User: The target is Prp, a ribosomal-processing cysteine protease from Gudongella.

Target: MIKASIFNGPFNQRIGFEINGHADYAPHGEDIICAAVSILSYTTLNSLTEVAGVSLHQLQIDIDDEKGYMKVLVDKKVIEEPTNRDVQVVLNTLAIGLETIKESYPKYITIEYRGGGTRV

Starting minibinder: MTYKERLLRALARLAEKARDRPRRRRRIEDFARRLAAGDPEAYRLARAIVAWLAVFLGDLGGLSDFFSSN

Backbone model:
């Protein structure tokens, strides 16, 4: 079971993500699903820096390849700027990709949108 | 160039960017190999990656440009 979280800020903007359970190998059928999730998550991290122009010191990155774990949070200053559109495009594209995988494999992945709970 | 060929090229460039992380590189290369071989599960999962490609290839001149370094 892959557990994915998309983190939202106070205005429902995307601020980061967490992927757990995308280890190297899994039972039949699950290993390729883990590969697809891993590709999406690593590309998203690279896109935050290479496409959205976020500096590495503006990211909180926690990766454990042995456990199939990745967490990335964008610094609040970056997401509080009025028009950090490229960050939103990158993180929303990840959400679309994860939802597309879940559409085909609903028993192998969960996606949770986590944030301030209320829009205040 | 077909969407499959563009995707395989993008995966190869992503694998090269992951050269310092062999588990990640192997995972990317294994997926690309299965996609190239016509694995139906790889094709189904490529839909998720193609949605990603559509955003960046349409707006940024292609996924290869996205992963290019000079």
């Amino acid at each position: 079971m892959i557990k994915a979280s998309i983190f939202n800020g106070p205005f429902n903007q995307r601020i980061g993500f967490e992927i757990n359970g995308h280890a190297d190998y899994a039972p039949h059928g699950e290993d390729i699903i883990c590969a697809a999730v891993s590709i999406l998550s690593y590309t998203t991290l690279n896109s935050l820096t290479e496409v959205a122009g976020v500096s590495l010191h503006q990211l909180q990155i926690d990766i454990d390849d042995e456990k199939g774990y990745m967490k990335v949070l964008v610094d609040k200053k970056v997401i509080e700027e009025p028009t950090n559109r490229d960050v939103q495009v990158v993180l929303n594209t990840l959400a679309i990709g994860l939802e597309t995988i879940k559409e085909s494999y609903p028993k192998y992945i969960t996606i949770e949108y986590r944030g301030g709970g209320t829009r205040v | 160039m077909t969407y499959k060929e563009r995707l395989l090229r993008a995966l190869a460039r992503l694998a090269e960017k992951a050269r310092d992380r062999p588990r990640r590189r192997r995972r990317i290369e294994d997926f690309a190999r299965r996609l190239a071989a016509g694995d139906p599960e790889a094709y189904r999962l490529a839909r998720a990656i193609v949605a990603w490609l559509a955003v960046f290839l349409g707006d940024l001149g292609g996924l290869s440009d996205f992963f290019s370094s000079n």

All structures and binding outcomes here are computed, not measured.

The first candidate combines L14I and L60T. Binder L14 rests on target I39, while L60 has no steady partner. Is it correct that this outperforms the parent in predicted binding?

Model: No, it is on par, so the parent stays. I14 only grazes target I39, Y42 and T43, and T60 finds no partner.

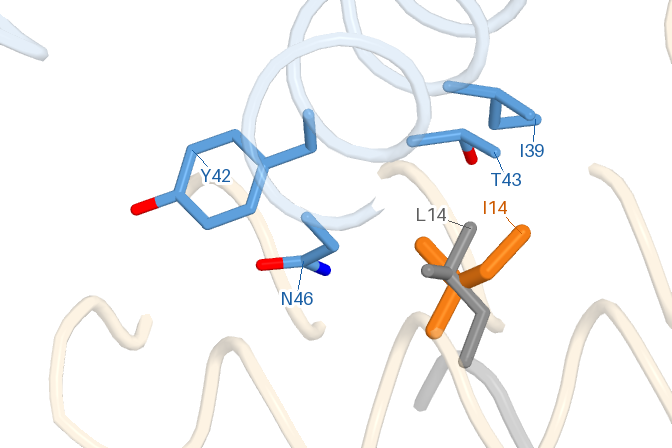
L14I near target I39, Y42 and T43, with the old side chain gray, the new one orange and target residues blue. Only one of the repeated predictions is pictured each time, with dashes for its possible hydrogen bonds; the text goes by what most predictions agree on, which may be fewer bonds.

User: Binder Y43 makes no lasting contact, and W52 lies against target L40, T43 and T93. Say whether Y43D with W52H raises predicted binding.

Model: It does, and both swaps carry forward. H52 keeps those neighbors, adds target V90 and L94, and hydrogen-bonds to T44 and T93. A smaller, polar ring plausibly suits this threonine-lined patch, though the free-standing D43 may also contribute.

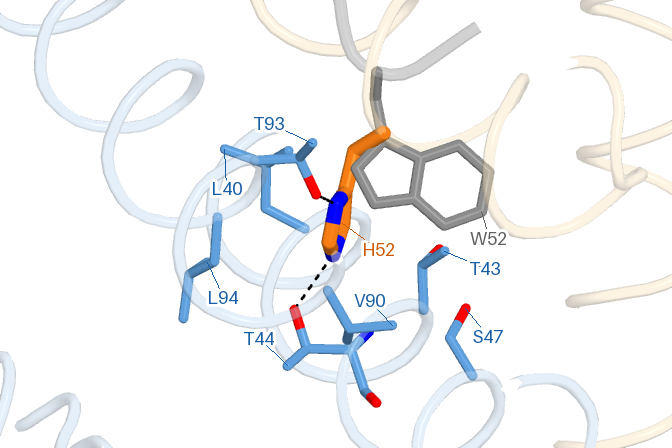
W52H among target L40, T43, T44 and T93.

User: Binder A18 touches target Y42. True or false: A18V is predicted to outperform the parent.

Model: False, it underperforms and is dropped. V18 still meets Y42, but binder K17 loses a backbone hydrogen bond with that tyrosine. Perhaps valine's branch crowds the site.

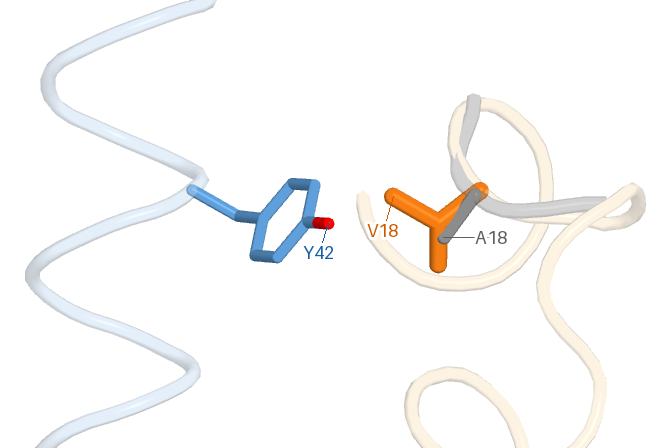
A18V beside target Y42.

User: Binder E41 touches target I32 and hydrogen-bonds to Y25. Is E41D predicted to be harmful or helpful?

Model: Very harmful, so the parent stays. No reliable bound arrangement emerges. Aspartate keeps the charge but is shorter, so reach may matter here.

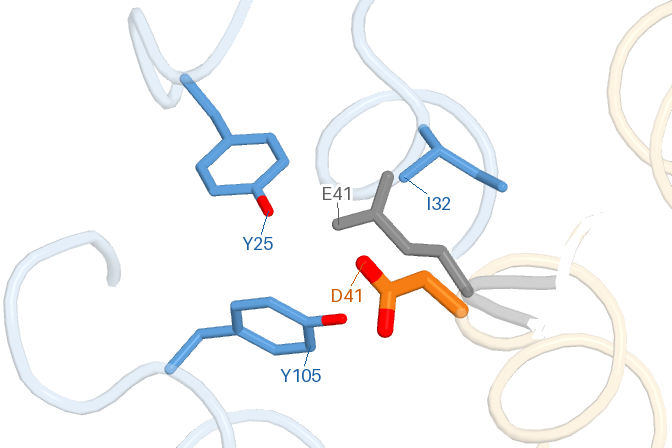
E41D overlaid on the parent's pose, near target Y25, I32 and Y105.

User: Binder A48 sits against target T100 and I101. Is it correct that A48V outperforms the parent in predicted binding?

Model: Correct, and it becomes the parent. V48 also reaches target G97, while binder L45 and I49 gain contacts with I33 and A36. Valine probably fills the space left by glycine's missing side chain.

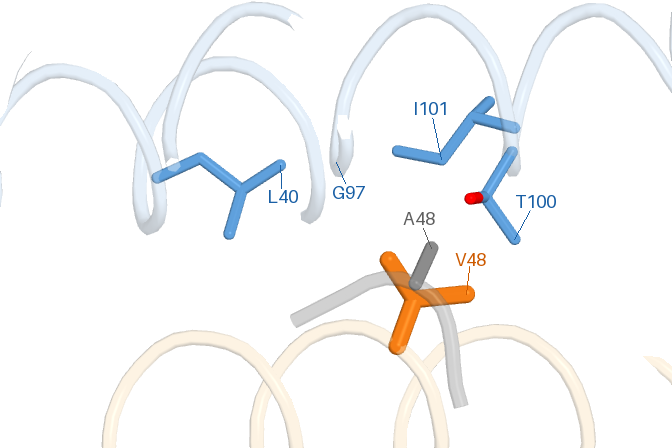
A48V facing target G97, T100 and I101.

User: Binder F56 contacts target S47, V51, V90 and T93. Does F56V raise predicted binding?

Model: It does, and the swap is kept. V56 retains only T93, so its contacts don't explain the gain. The smaller side chain might let the helix settle more comfortably.

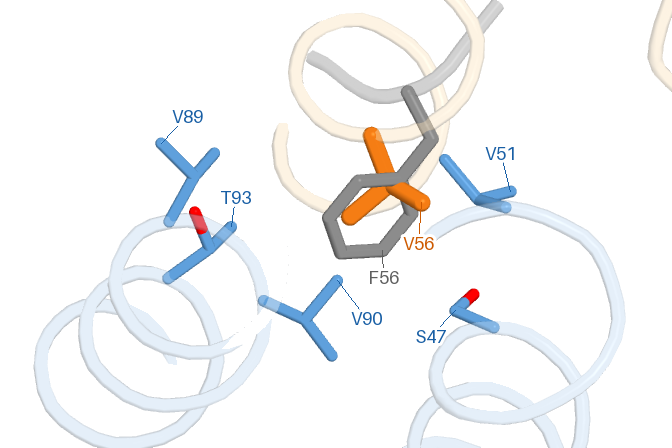
F56V near target S47, V51, V90 and T93.

User: Binder E41 now leans on target Y105 and hydrogen-bonds to it. True or false: E41Y is expected to beat the parent.

Model: False, they tie, and E41 stays. Y41 lies against Y105 without the hydrogen bond. Given aspartate's result, length seems more important here than charge.

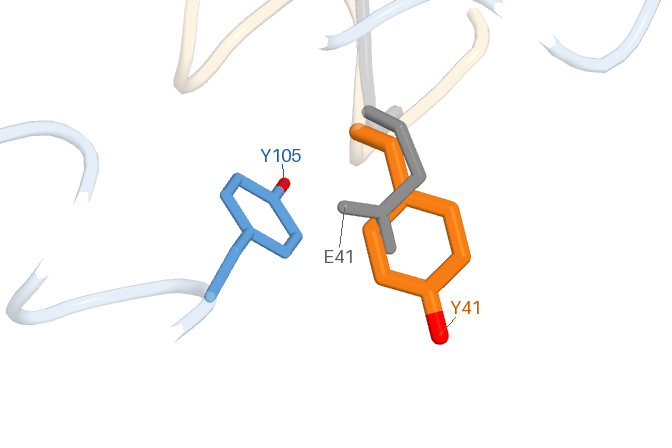
E41Y beside target Y105.

User: Binder I28 touches target Y42, and I49 nestles against A36, I39 and L40. Are I28V and I49E together modelled as harmful or helpful?

Model: Severely harmful, and both are discarded. The candidate has no dependable bound pose. Burying a charge among nonpolar residues makes I49E the likelier cause, but neither swap is tested alone.

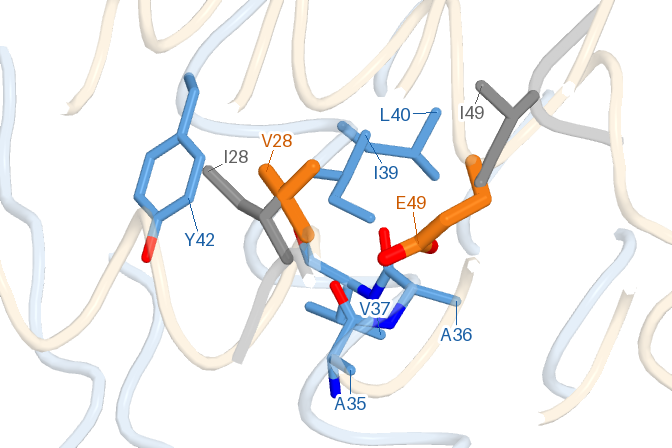
I49E and I28V overlaid on the parent's pose, near target A36, I39, L40 and Y42.

User: Binder K17 now has no steady partner, and L57 just brushes target V51. Is it correct that K17S with L57Y outperforms the parent in predicted binding?

Model: Correct, and both carry forward. Y57 lies against target S47 and V51 and hydrogen-bonds to E50, while S17 stays free. A ring tipped with a hydroxyl seems suited to this partly polar patch, though the swaps' effects can't be separated.

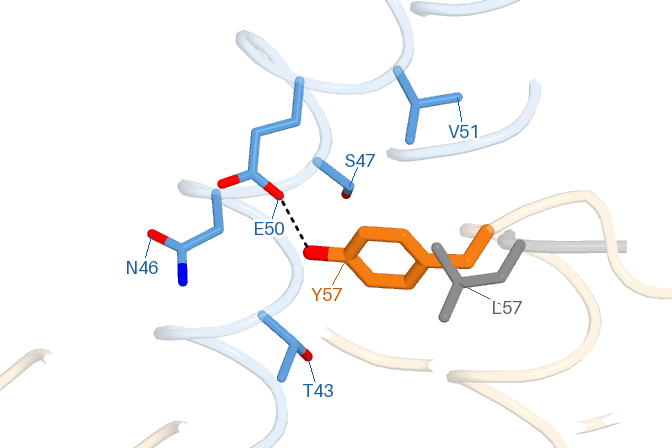
L57Y near target S47, E50 and V51.

User: Binder R27 touches target A35 and hydrogen-bonds to Y42 and the D65 backbone. Say whether R27Y raises predicted binding.

Model: It doesn't; it lowers it sharply, so R27 stays. Y27 meets target G29, D31, C34 and A35 but loses those hydrogen bonds. Binder R21 and R23 also lose salt bridges to target D65 and E66. A rigid, neutral ring probably fits this acidic region poorly.

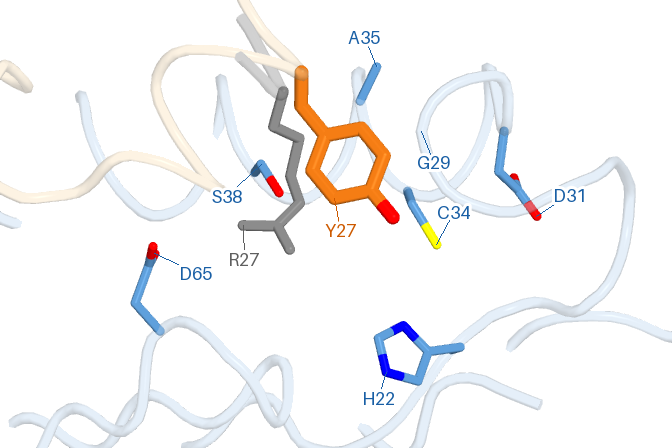
R27Y near target D31, C34, A35 and D65.

User: Binder L63 sits in a loop without lasting target contact. True or false: L63P is predicted to outperform the parent.

Model: False, they tie, and the parent stays. P63 is also clear of the target, which likely explains the tolerance.

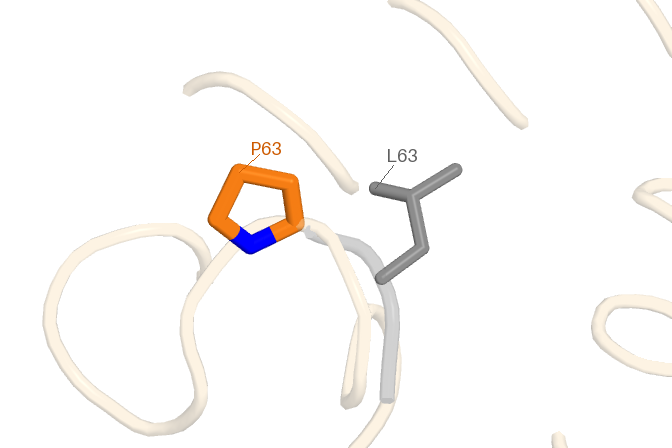
L63P, with no target residue close enough to draw.

User: In the same loop, binder F67 touches target T43. Is F67Y expected to be harmful or helpful?

Model: Roughly neutral, so it isn't kept. Y67 has no steady partner, suggesting that the T43 contact adds little.

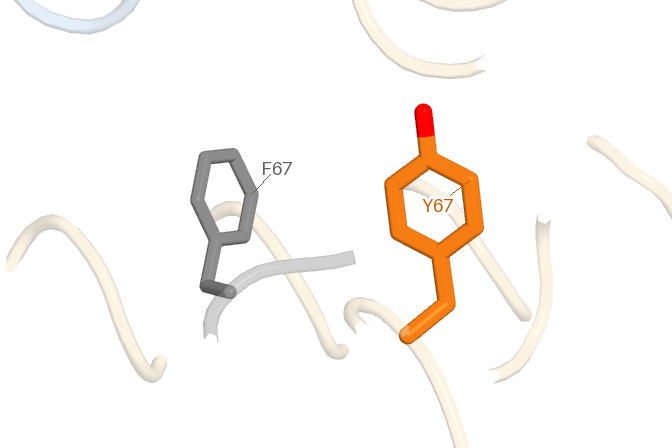
F67Y with the old binder overlaid on the new pose and no target residue close enough to draw.

User: Binder L45 sits among target I32, I33, A36, I101 and Y105. Binder H52 touches L40, T93 and L94 and hydrogen-bonds to T43. Is it correct that L45F with H52Q outperforms the parent in predicted binding?

Model: Incorrect; it falls far behind and is dropped. F45 keeps the same neighbors, while Q52 loses target L94 and bonds to T44 instead of T43. Crowding at 45, losing the ring at 52, or both could be responsible.

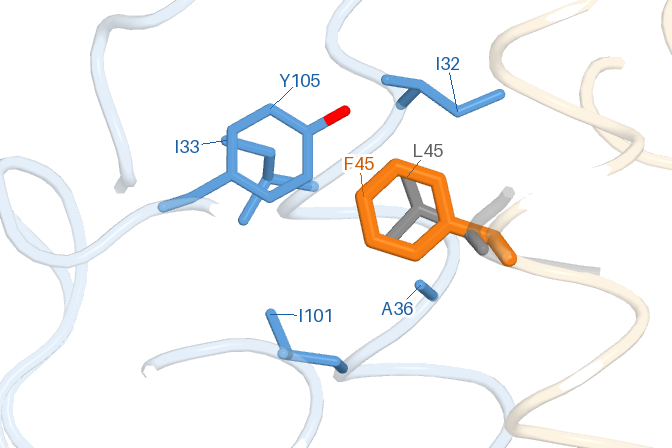
L45F among target I32, I33, A36, I101 and Y105.

User: Back to binder R27, which meets target A35, Y42 and D65. Does R27K raise predicted binding?

Model: It doesn't; binding is flat, and R27 stays. K27 keeps A35 and hydrogen-bonds to target S38 instead. Compared with tyrosine, this suggests that a flexible, positive side chain matters more than its exact partners.

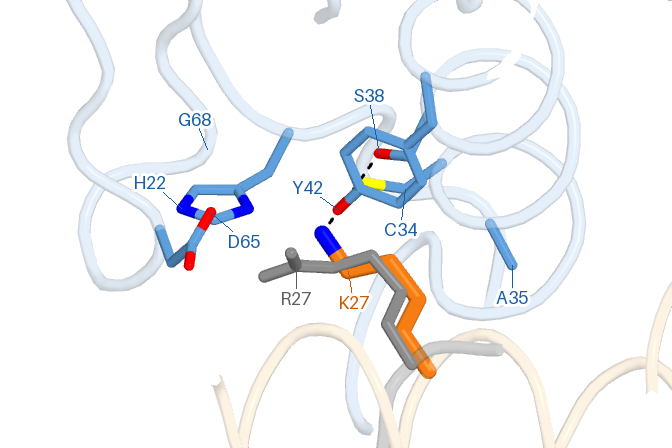
R27K near target A35, S38, Y42 and D65.

User: Binder R24 rests on target Y42 and forms a salt bridge with D65. True or false: R24L is predicted to outperform the parent.

Model: True, and it becomes the parent. L24 fits against target S38 and Y42, with a backbone hydrogen bond to D65, and binder S17 gains hydrogen bonds with Y42. Nonpolar packing around the tyrosine may be worth more than the lost salt bridge.

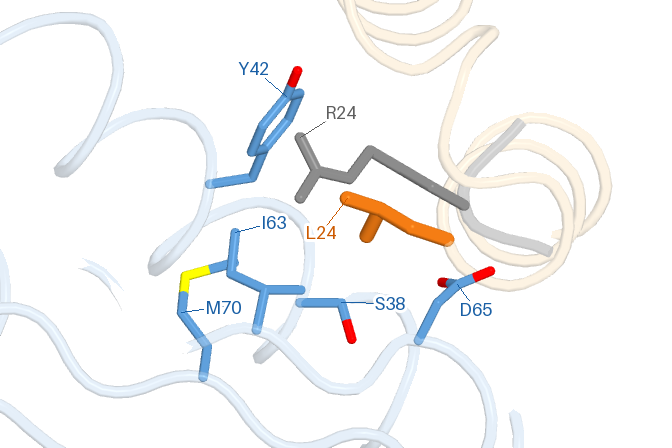
R24L near target S38, Y42 and D65.

User: Binder E41 touches target I32 and hydrogen-bonds to Y105, while L45 occupies the pocket between I33, A36 and I101. Is E41L with L45F predicted to be harmful or helpful?

Model: Harmful, so the parent stays. L41 keeps only I32. F45 retains its neighbors, but binder V48 and I49 lose target I101 and A36. Both candidates containing F45 fare worse, which hints at crowding, though neither isolates it.

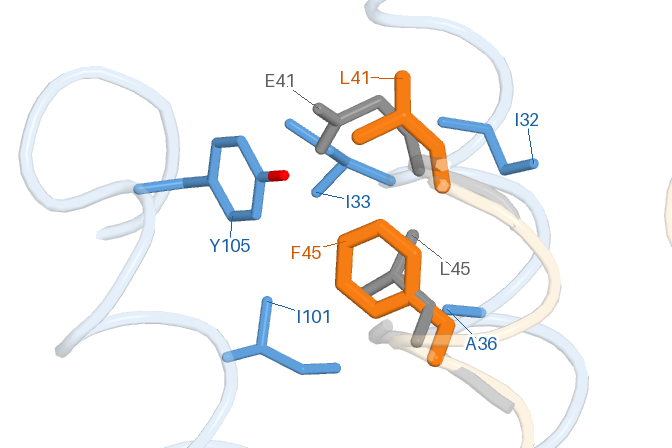
L45F and E41L near target I32, I33, A36, I101 and Y105.

User: Which design is best overall?

Model: The one carrying K17S, R24L, Y43D, A48V, W52H, F56V and L57Y. Its predicted binding is far better than the start's, with a confidently modelled interface.

Final minibinder: MTYKERLLRALARLAESARDRPRLRRRIEDFARRLAAGDPEADRLARVIVAHLAVVYGDLGGLSDFFSSN

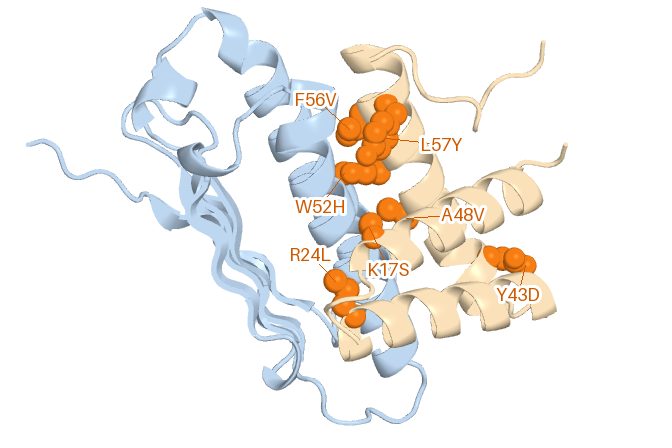
The final complex, with the target pale blue, the binder pale orange and side chains changed from the start as orange spheres.

User: What does this target want from a binder?

Model: The predictions favor a closely fitted nonpolar core. The binder's third helix sets L45, V48 and I49 against target I33, A36, I39, G97 and I101, while binder L11, L14, I28 and F31 help cover I39. Further along, they favor valine at binder 56 and, from paired swaps, polar rings: histidine at 52 by the target's threonines and tyrosine at 57 reaching E50.

Around target Y42, they favor a small residue at binder 18 and leucine at 24. Position 27 suits arginine or lysine, and 41 suits glutamate or tyrosine, both able to reach target Y105. The swaps in the binder's tail make little difference.

They disfavor valine at binder 18, tyrosine at 27 and aspartate at 41. With less certainty, since these come in pairs, they also warn against phenylalanine at 45, a charge at 49 and glutamine at 52.